Edits to a computed minibinder against a SecDF P1 head subdomain

The target is a SecDF P1 head subdomain domain-containing protein from Alphaproteobacteria; SecD and SecF are membrane proteins that assist protein export. The binder is a 90-residue minibinder. All structures and binding outcomes here are computed, not measured in an experiment.

Target sequence: MRRLFGGVAVALAAASPLTAPAAAEPVWLEVSQAISGTDQRSGQAVVNFILTTAGREVFARFTAAHVGRRIDIRVDGKTWLRPVIQEPVNGGIGQIPVPTVEAGRVLARRLATEGARLEVEAVE

Starting binder sequence: SKSKRFVYMQYDPSKGTVLLLVALGKDDSRTWHIPYKGEETKKEVIKILKKVRKEVEDEEFKEVLQEVIEKVKKVKNRKDYNNVKGEVVN

Modelled complex:
């Protein structure tokens, strides 16, 4: 009955001075629609996505929690952009710049497919 | 899908702009970022929508664009843009 040397439970209590959130786990955003196109001001090829009501709520909470921080926006684990969040985003529409119209068509079709993972995560 | 003809909007507080998204077909969408300046923004949005309406050939989508224009006329504050949308049914 010597688990008490393992009773470094004392060390456990002493070793947790400030518990930061342990994992910045990715947050999945549920997509309603995605469509390739162009931004009329810049001419940039883009994918426009529209979140579901649930995805919109999640992203609004995520952006509100991370104002001033850089975030990583990924599709199926691949990073597409790392914007700095300047204010909460409540509208549920986003844009992903893409290198070509064809890349945009492929990404938009993937985002519209059930099972696709549009994820956001704070960097740092 | 035929629902790929739609108009959606949102106010983007990070840029202080209205995002106007027009989907013209399966792989054809266009976006504008219009600085929010109260009634001036409303006029600019309507100007863009009228230009798009003139350019499209699809009578069903022309009707949707006109309905959206009428909704924009009723916008009272910047958050109202988040609720302005129209789409071709089916």
């Amino acid at each position: 009955m010597r688990r008490l040397f393992g009773g470094v439970a004392v060390a456990l209590a002493a070793a947790s001075p400030l518990t930061a959130p342990a994992a910045a786990e990715p947050v999945w955003l549920e997509v309603s629609q995605a469509i390739s196109g162009t931004d009329q001001r810049s001419g940039q090829a883009v994918v426009n996505f529209i979140l579901t009501t649930a995805g919109r709520e999640v992203f609004a909470r995520f952006t509100a929690a991370h104002v001033g921080r850089r975030i990583d926006i990924r599709v199926d684990g691949k990073t597409w952009l790392r914007p700095v969040i300047q204010e909460p985003v409540n509208g549920g529409i986003g844009q992903i710049p893409v290198p070509t119209v064809e890349a945009g068509r492929v990404l938009a079709r993937r985002l519209a497919t059930e099972g696709a993972r549009l994820e956001v995560e704070a960097v740092e | 899908s035929k629902s790929k003809r739609f108009v959606y909007m949102q106010y983007d507080p990070s840029k202080g702009t209205v995002l106007l998204l027009v989907a013209l077909g399966k792989d054809d969408s266009r976006t504008w970022h219009i600085p929010y300046k109260g009634e001036e923004t409303k006029k600019e949005v309507i100007k863009i929508l009228k230009k798009v309406r003139k350019e499209v050939e699809d009578e069903e989508f022309k009707e949707v664009l006109q309905e959206v224009i009428e909704k924009v006329k009723k916008v009272k504050n910047r958050k109202d843009y988040n609720n302005v949308k129209g789409e071709v049914v089916n």

The site on the target centers on the edge strand from Gln33 to Asp39, which runs into a loop at Gln40 and Arg41. Beside it lie strand residues Val46, Asn48, Ile50, Ile93 and Gln95, a loop from Gln86 to Gly92, and helix arginines Arg56, Arg105 and Arg109. It therefore offers greasy isoleucines, exposed backbone and charges of both signs.

In the starting model, binder strand 3 (Ser29 to His33) pairs with the target's edge strand. Binder strands 1 and 2 supply Phe6, Tyr8, Gln10, Leu19 and Leu21, which face Gln33, Asn48, Ile50 and Ile93. Binder Asp27, in a loop, forms salt bridges with target Arg105 and Arg109. This design is the first reference; whenever a design replaces it, the text says so.

1. What happens when the small serine at the start of binder strand 3 is enlarged by the edit Ser29Gln? Prediction: the design is predicted to bind far worse, so the reference stands. Ser29 rests against target Ile35, shares backbone hydrogen bonds with Ser36 and Thr38, and uses its side chain to reach Asn48 and the backbone of Ser36. The model finds no dependable placement for Gln29. Probably the longer side chain does not fit this close pairing.

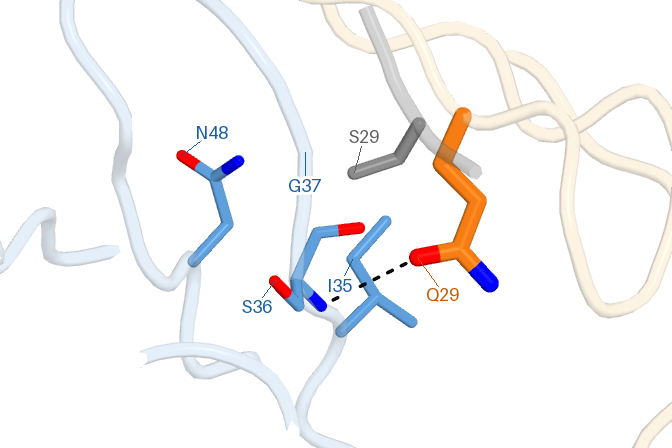
Close-up of Ser29Gln, old side chain gray, new one orange, and target Ile35, Ser36, Gly37 and Asn48 blue. These views use one predicted model apiece and draw its polar contacts as dashes; only those that persist from model to model count as bonds in the text.

2. Two positions along the same strand, how does Thr31Ser fare? Prediction: it scores above the reference and replaces it, so Ser31 is carried forward. Both residues pair backbone to backbone with target Thr38 and Gln40 and hydrogen-bond to Gln95; Ser31 gives up the bond to Asp39. Elsewhere, binder Gln10 gains a side-chain hydrogen bond to the backbone of Gly91. These contacts do not clearly explain the gain, though serine's smaller size may ease the fit.

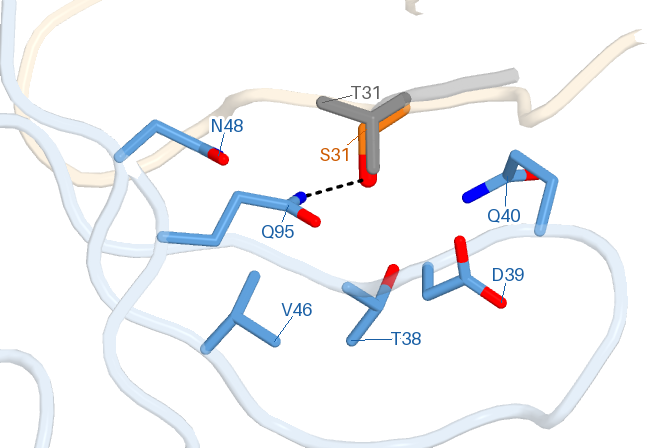
Close-up of Thr31Ser with target Thr38, Asp39, Gln40, Val46, Asn48 and Gln95.

3. Does it matter which positive side chain sits at position 30, between those two strand positions? The edit is Arg30Lys. Prediction: the design scores level with the reference, which is kept. Arg30 and Lys30 both lie against target Gln40, while binder Lys2 loses its contact with Gln33. The likely reason is that the swap preserves both charge and reach.

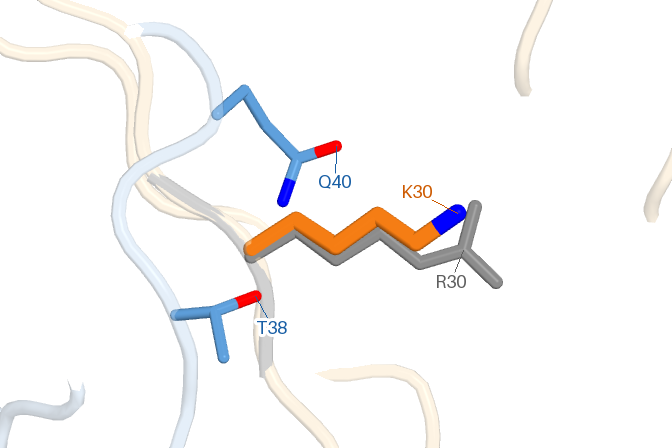
Close-up of Arg30Lys with target Thr38 and Gln40.

4. What is the combined effect of Leu19Phe in strand 2 with Arg78Lys and Asn82Asp in helix 3? Prediction: binding is predicted to be about the same, and the reference stays. Phe19 keeps Leu19's contact with target Ile93, and residue 78 has no lasting contact either way. Asp82 loses a backbone hydrogen bond to Arg56 and the contact with Gly91. Binder Asn83 also loses its bond to Arg56, and Gln10 its bond to the Gly91 backbone. Phenylalanine is greasy like leucine, which may help offset those losses, but the edits are not separated.

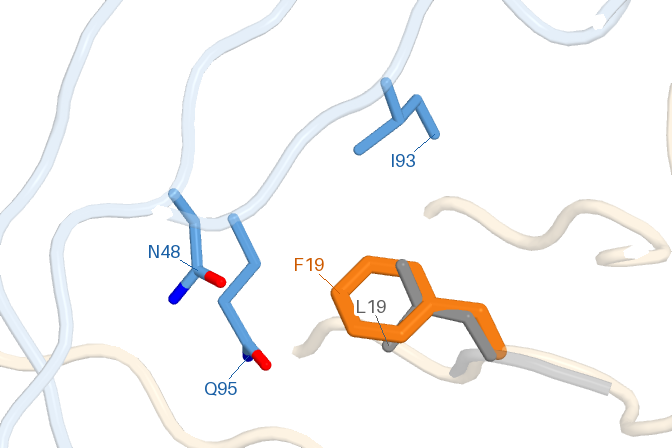
Close-up of Leu19Phe with target Asn48, Ile93 and Gln95.

5. Can strand 2 take a large ring at position 23 while strand 3 takes a charge at position 35, through Ala23Phe/Pro35Glu? Prediction: the design scores far below the reference, which remains in place. Ala23 only grazes target Ile35, whereas Phe23 lies against Gln33, Ile35, Asn48 and Ile50. Residue 35 makes no lasting contact before or after. Ser29 gains a side-chain bond to the backbone of Ile35, and Lys2 leaves Gln33. More contact does not rescue the design; perhaps the ring is too bulky here, though the pair is not separated.

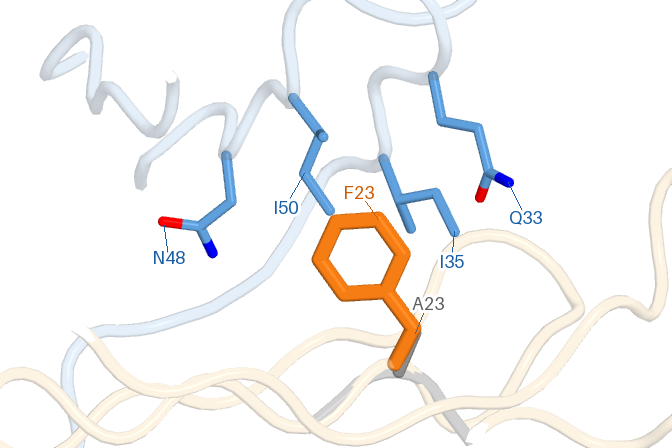
Close-up of Ala23Phe with target Gln33, Ile35, Asn48 and Ile50.

6. What follows from Tyr8Arg in strand 1 together with Lys15Glu in the nearby loop? Prediction: the design is predicted to bind better and becomes the reference, carrying Arg8 and Glu15 alongside Ser31. Tyr8 touches target Ile50 and Ile93; Arg8 keeps only Ile50 and sits near the like-charged Arg56. Lys15 has no lasting contact, but Glu15 forms a salt bridge with Arg41. Ser31 now bonds to Asp39, and His33 reaches Arg41. The new pairing of opposite charges at Arg41 plausibly helps, although neither edit is tested alone.

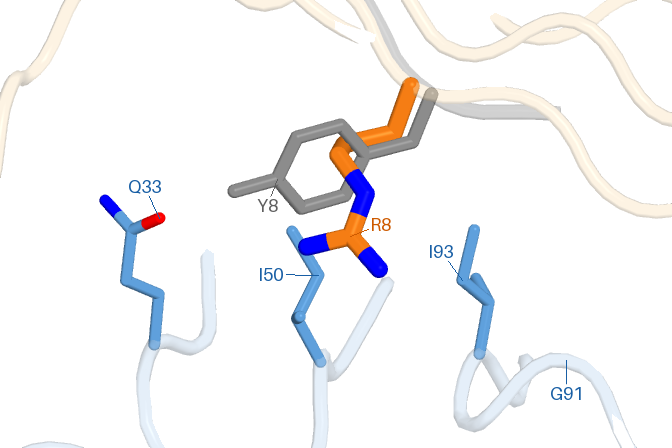
Close-up of Tyr8Arg with target Gln33, Ile50, Gly91 and Ile93.

7. How does the new reference respond to Gln10Arg in strand 1 plus Ser29Asn in strand 3? Prediction: it is predicted to bind far worse, and the reference holds. Arg10 stays against target Gly91 and Ile93 but loses the side-chain bond to the Gly92 backbone. Asn29 loses the backbone pairing with Ser36 and the bond to Asn48. Further off, Glu15 drops its salt bridge with Arg41, Leu19 leaves Ile93 and Asp27 leaves Arg105. Both replacements are larger than the originals, which may disturb the fit; their shares are unknown.

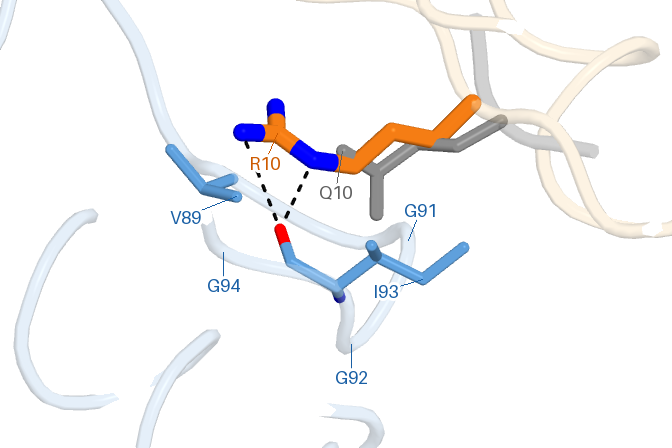
Close-up of Gln10Arg with target Val89, Gly91, Gly92, Ile93 and Gly94.

8. Can neighboring strands 2 and 3 accept charges, as in Leu21Asp/Ser29Arg? Prediction: the design scores far below the reference, so neither edit is kept. Leu21 rests against target Asn48, and Ser29 has its usual bonds to Ser36, Thr38 and Asn48 and its contact with Ile35. Neither Asp21 nor Arg29 settles into a reliable position. A likely reason is that both edits put charge among close, uncharged neighbors.

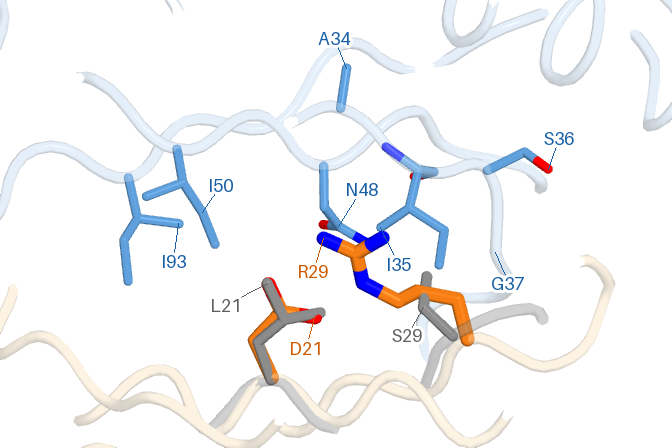
Close-up of Ser29Arg and Leu21Asp, laid onto the earlier design's pose, with target Ala34, Ile35, Ser36, Gly37, Asn48, Ile50 and Ile93.

9. In the loop after strand 2, what does Gly25Asp change? Prediction: almost nothing; the design scores level with the reference, which continues. Gly25 and Asp25 both make only marginal contact with target Ile35. With so little touching the target here, there is probably little to gain or lose.

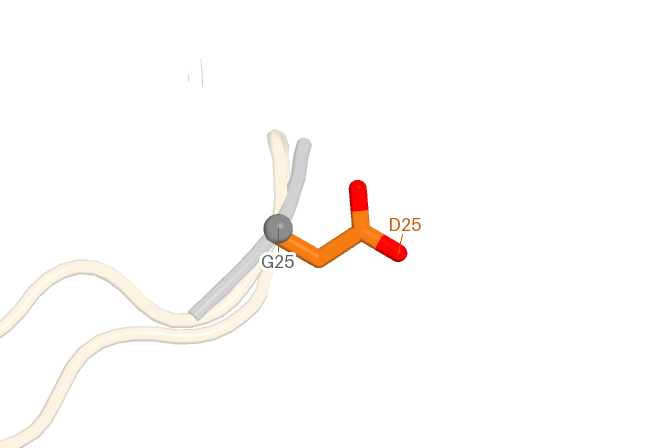
Close-up of Gly25Asp, with no target residue close enough to be drawn.

10. What do three loop edits, Pro13Ala/Gly25Pro/Asp27Glu, do together? Prediction: the design is predicted to bind better, and it becomes the reference with Ala13, Pro25 and Glu27 added. Pro13 lies against target Glu87; Ala13 instead makes a backbone hydrogen bond to it, as does Ser14. Pro25 loses its faint touch on Ile35, while Ala23 now rests there. Glu27 keeps the salt bridge with Arg109 and the contact with Arg105, but its backbone bond moves from Ser36 to Arg105. Alanine leaves the backbone freer to hydrogen-bond than proline does, which may contribute, but the three edits are not separated.

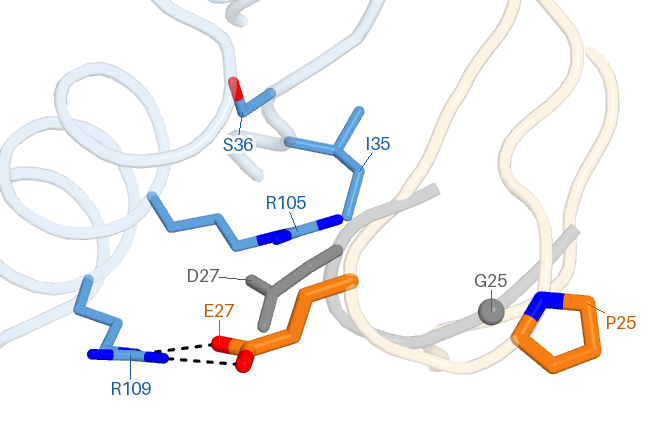
Close-up of Asp27Glu and Gly25Pro with target Ile35, Ser36, Arg105 and Arg109.

11. At the far end of strand 3, can an acid replace the histidine, as in His33Asp? Prediction: the design is predicted to bind worse, and His33 stays in the reference. His33 hydrogen-bonds to target Asp39, Arg41 and Gln95. Asp33 keeps only a backbone bond to Arg41 and sits near Asp39. The Glu15 salt bridge with Arg41 and the Ser31 bond to Asp39 also disappear. Repulsion between the two negative aspartates is a likely cause.

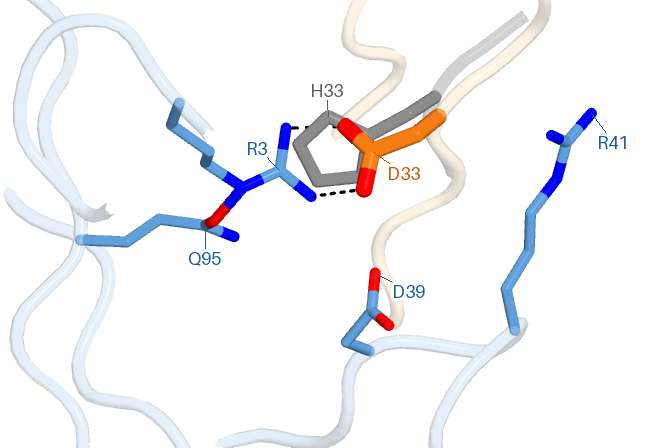
Close-up of His33Asp with target Arg3, Asp39, Arg41 and Gln95.

12. What if two acids change length in opposite directions, with Asp12Glu at the end of strand 1 and Glu27Asp in the loop before strand 3? Prediction: binding is predicted to be about equal, and the reference is unchanged. Glu12 is only marginally near target Glu87, whose like charge Asp12 approaches more closely. Asp27 keeps its backbone bond to Arg105 and forms salt bridges with both Arg105 and Arg109. Arg8 gains a bond to the Gly91 backbone, while His33 loses one to Arg41. Both swaps conserve negative charge, which probably explains the small effect.

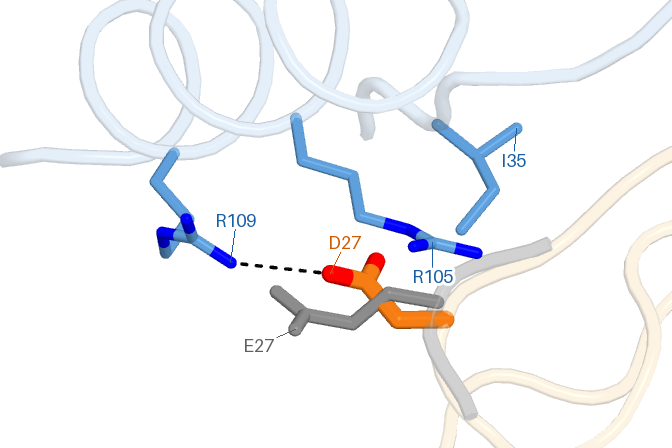
Close-up of Glu27Asp with target Ile35, Arg105 and Arg109.

13. How well are two tyrosines tolerated in Leu21Tyr/Glu27Asp/Arg30Tyr? Prediction: the design scores far below the reference, and none of the three edits is carried on. Leu21 rests against target Asn48 and Ile50; Tyr21 shifts to Asn48, Ile93, Gly94 and Gln95. Asp27 loses Arg105 and Arg109, and Tyr30 adds Thr38 to Arg30's contact with Gln40. Backbone bonds from Ala13 and Ser14 to Glu87 vanish. The larger ring at 21 may push the strands out of register with the site, but the edits cannot be told apart.

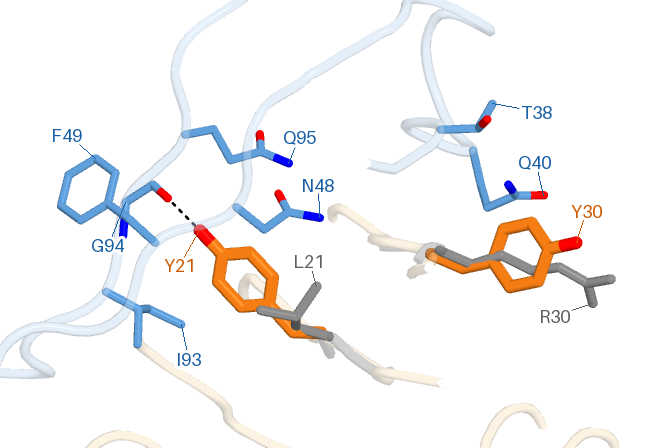
Close-up of Leu21Tyr and Arg30Tyr with target Thr38, Gln40, Asn48, Phe49, Ile93, Gly94 and Gln95.

14. What does Leu21Tyr do in different company, with Asp28Glu in strand 3 and Glu87Asp in the binder's strand 4? Prediction: this design too is predicted to bind far worse, leaving the reference as it is. Tyr21 touches target Asn48, Phe49, Ile50 and Ile93, more than Leu21 does. Residue 28 and the binder's residue 87 make marginal contacts at best. Ala13 and Ser14 again lose their backbone bonds to the target's Glu87. Tyrosine's extra bulk is the likeliest suspect, though not an isolated one.

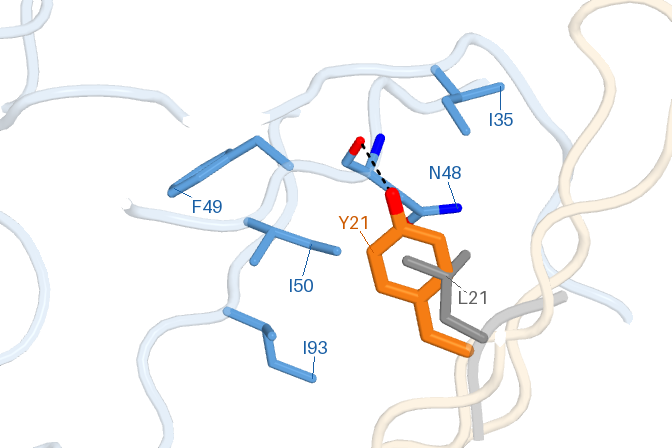
Close-up of Leu21Tyr with target Ile35, Asn48, Phe49, Ile50 and Ile93.

15. Is the length of the acid in the loop after strand 1 important, as tested by Glu15Asp? Prediction: the design scores level with the reference, which keeps Glu15. Both acids form a salt bridge with target Arg41. The retained negative charge probably accounts for the similar result.

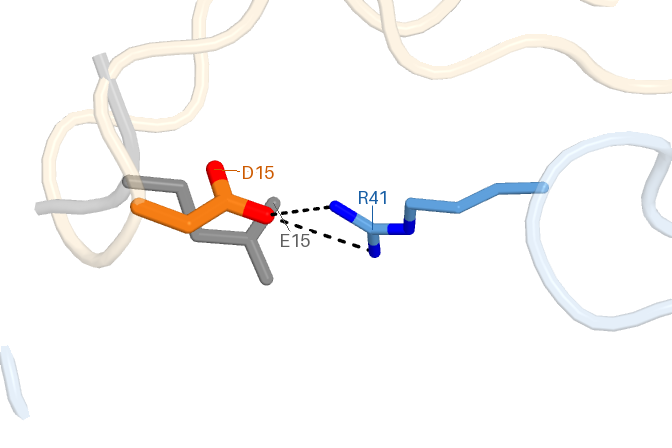
Close-up of Glu15Asp with target Arg41.

16. What does Gln10Arg in strand 1 do alone? Prediction: it is predicted to bind worse, so Gln10 remains. Gln10 uses its side chain to hydrogen-bond to the backbone of target Gly91, Gly92 and Ile93. Arg10 still lies against Gly91 and Ile93 but keeps only the bond to Ile93. The lost polar links are a plausible cause.

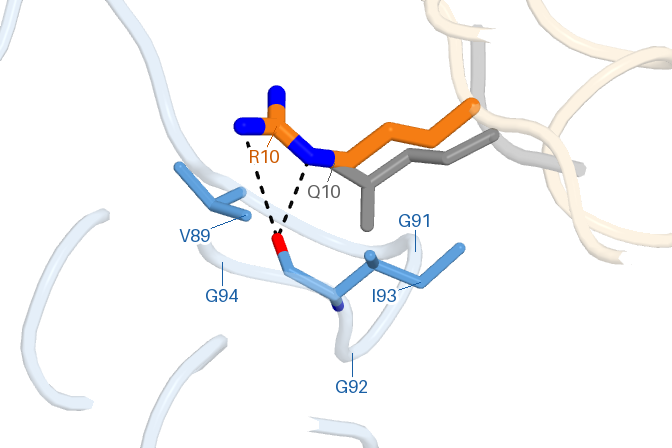
Close-up of Gln10Arg with target Val89, Gly91, Gly92, Ile93 and Gly94.

17. In the loop after strand 1, what is the effect of Ala13Pro/Glu15Lys? Prediction: the design scores below the reference, which stays. Pro13 lies against target Glu87 without Ala13's backbone bond, and Ser14 loses its own. Lys15 has no lasting contact where Glu15 formed a salt bridge with Arg41. Placing a positive lysine near a positive arginine likely hurts, but the proline may share the blame.

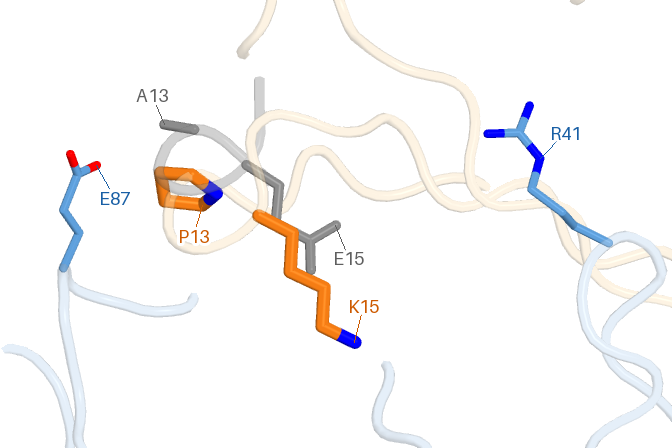
Close-up of Ala13Pro and Glu15Lys with target Arg41 and Glu87.

18. How do Gln10Ile in strand 1, Glu15Asp in the loop and Ser31Tyr in strand 3 act together? Prediction: the design is predicted to bind far worse, and the reference is retained. Ile10 grazes target Gly91 and loses every side-chain bond to the backbone there. Asp15 makes no lasting contact. Tyr31 keeps its strand pairing and a bond to Gln95 but loses the one to Asp39. Leu19, Leu21 and Ala23 each lose an isoleucine contact. Isoleucine cannot replace glutamine's hydrogen bonds, a likely part of the loss; the rest is unresolved.

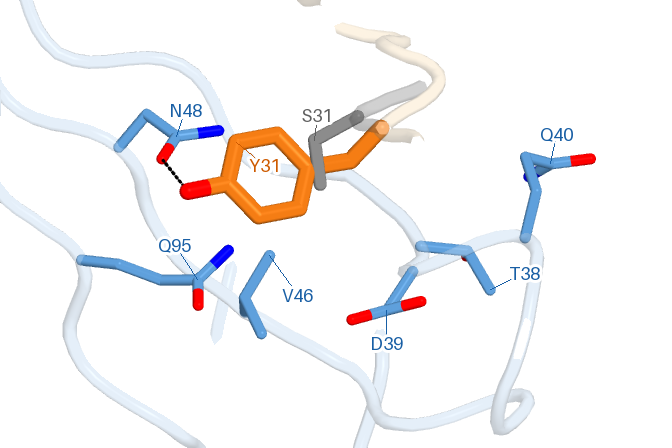
Close-up of Ser31Tyr with target Thr38, Asp39, Gln40, Val46, Asn48 and Gln95.

The best design overall is the one from paragraph 10, which carries Arg8, Ala13, Glu15, Pro25, Glu27 and Ser31. It is predicted to bind far better than the starting design.

Best binder sequence: SKSKRFVRMQYDASEGTVLLLVALPKEDSRSWHIPYKGEETKKEVIKILKKVRKEVEDEEFKEVLQEVIEKVKKVKNRKDYNNVKGEVVN

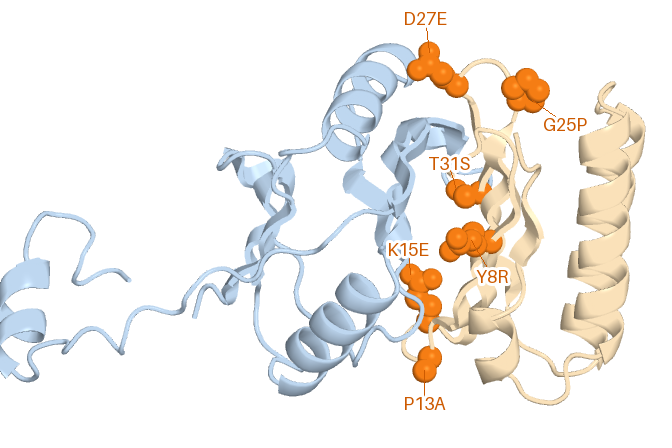
The whole final complex, target pale blue and binder pale orange, with side chains that differ from the start as orange spheres.

What does this target want from a binder? The predictions favor a strand that pairs with target Ser36 to Gln40 and carries small polar side chains at binder positions 29 and 31. Every larger residue tried at 29 comes with a far worse prediction, though only glutamine is tested alone. At 31, serine is favored over threonine, and tyrosine appears only in a losing combination. His33 suits the mixed charges of Asp39 and Arg41, where aspartate does not.

Position 10 favors glutamine, whose side chain bonds to the backbone of Gly91, Gly92 and Ile93; arginine alone is predicted to be worse. Position 21 favors leucine against Asn48 and Ile50, since aspartate and tyrosine appear only in designs predicted to be far worse, always with other edits. Ala23 likewise seems better left small.

Charge should complement the target. An acid at 15 suits Arg41, and an acid at 27 suits Arg105 and Arg109; at both, aspartate and glutamate can give similar predictions. Alanine at 13 accompanies backbone bonds to Glu87 that proline lacks, but its own effect is not isolated. Positions 25 and 30 tolerate some change. The things to avoid are bulk or charge within the close strand pairing, lysine facing Arg41 and an acid facing Asp39.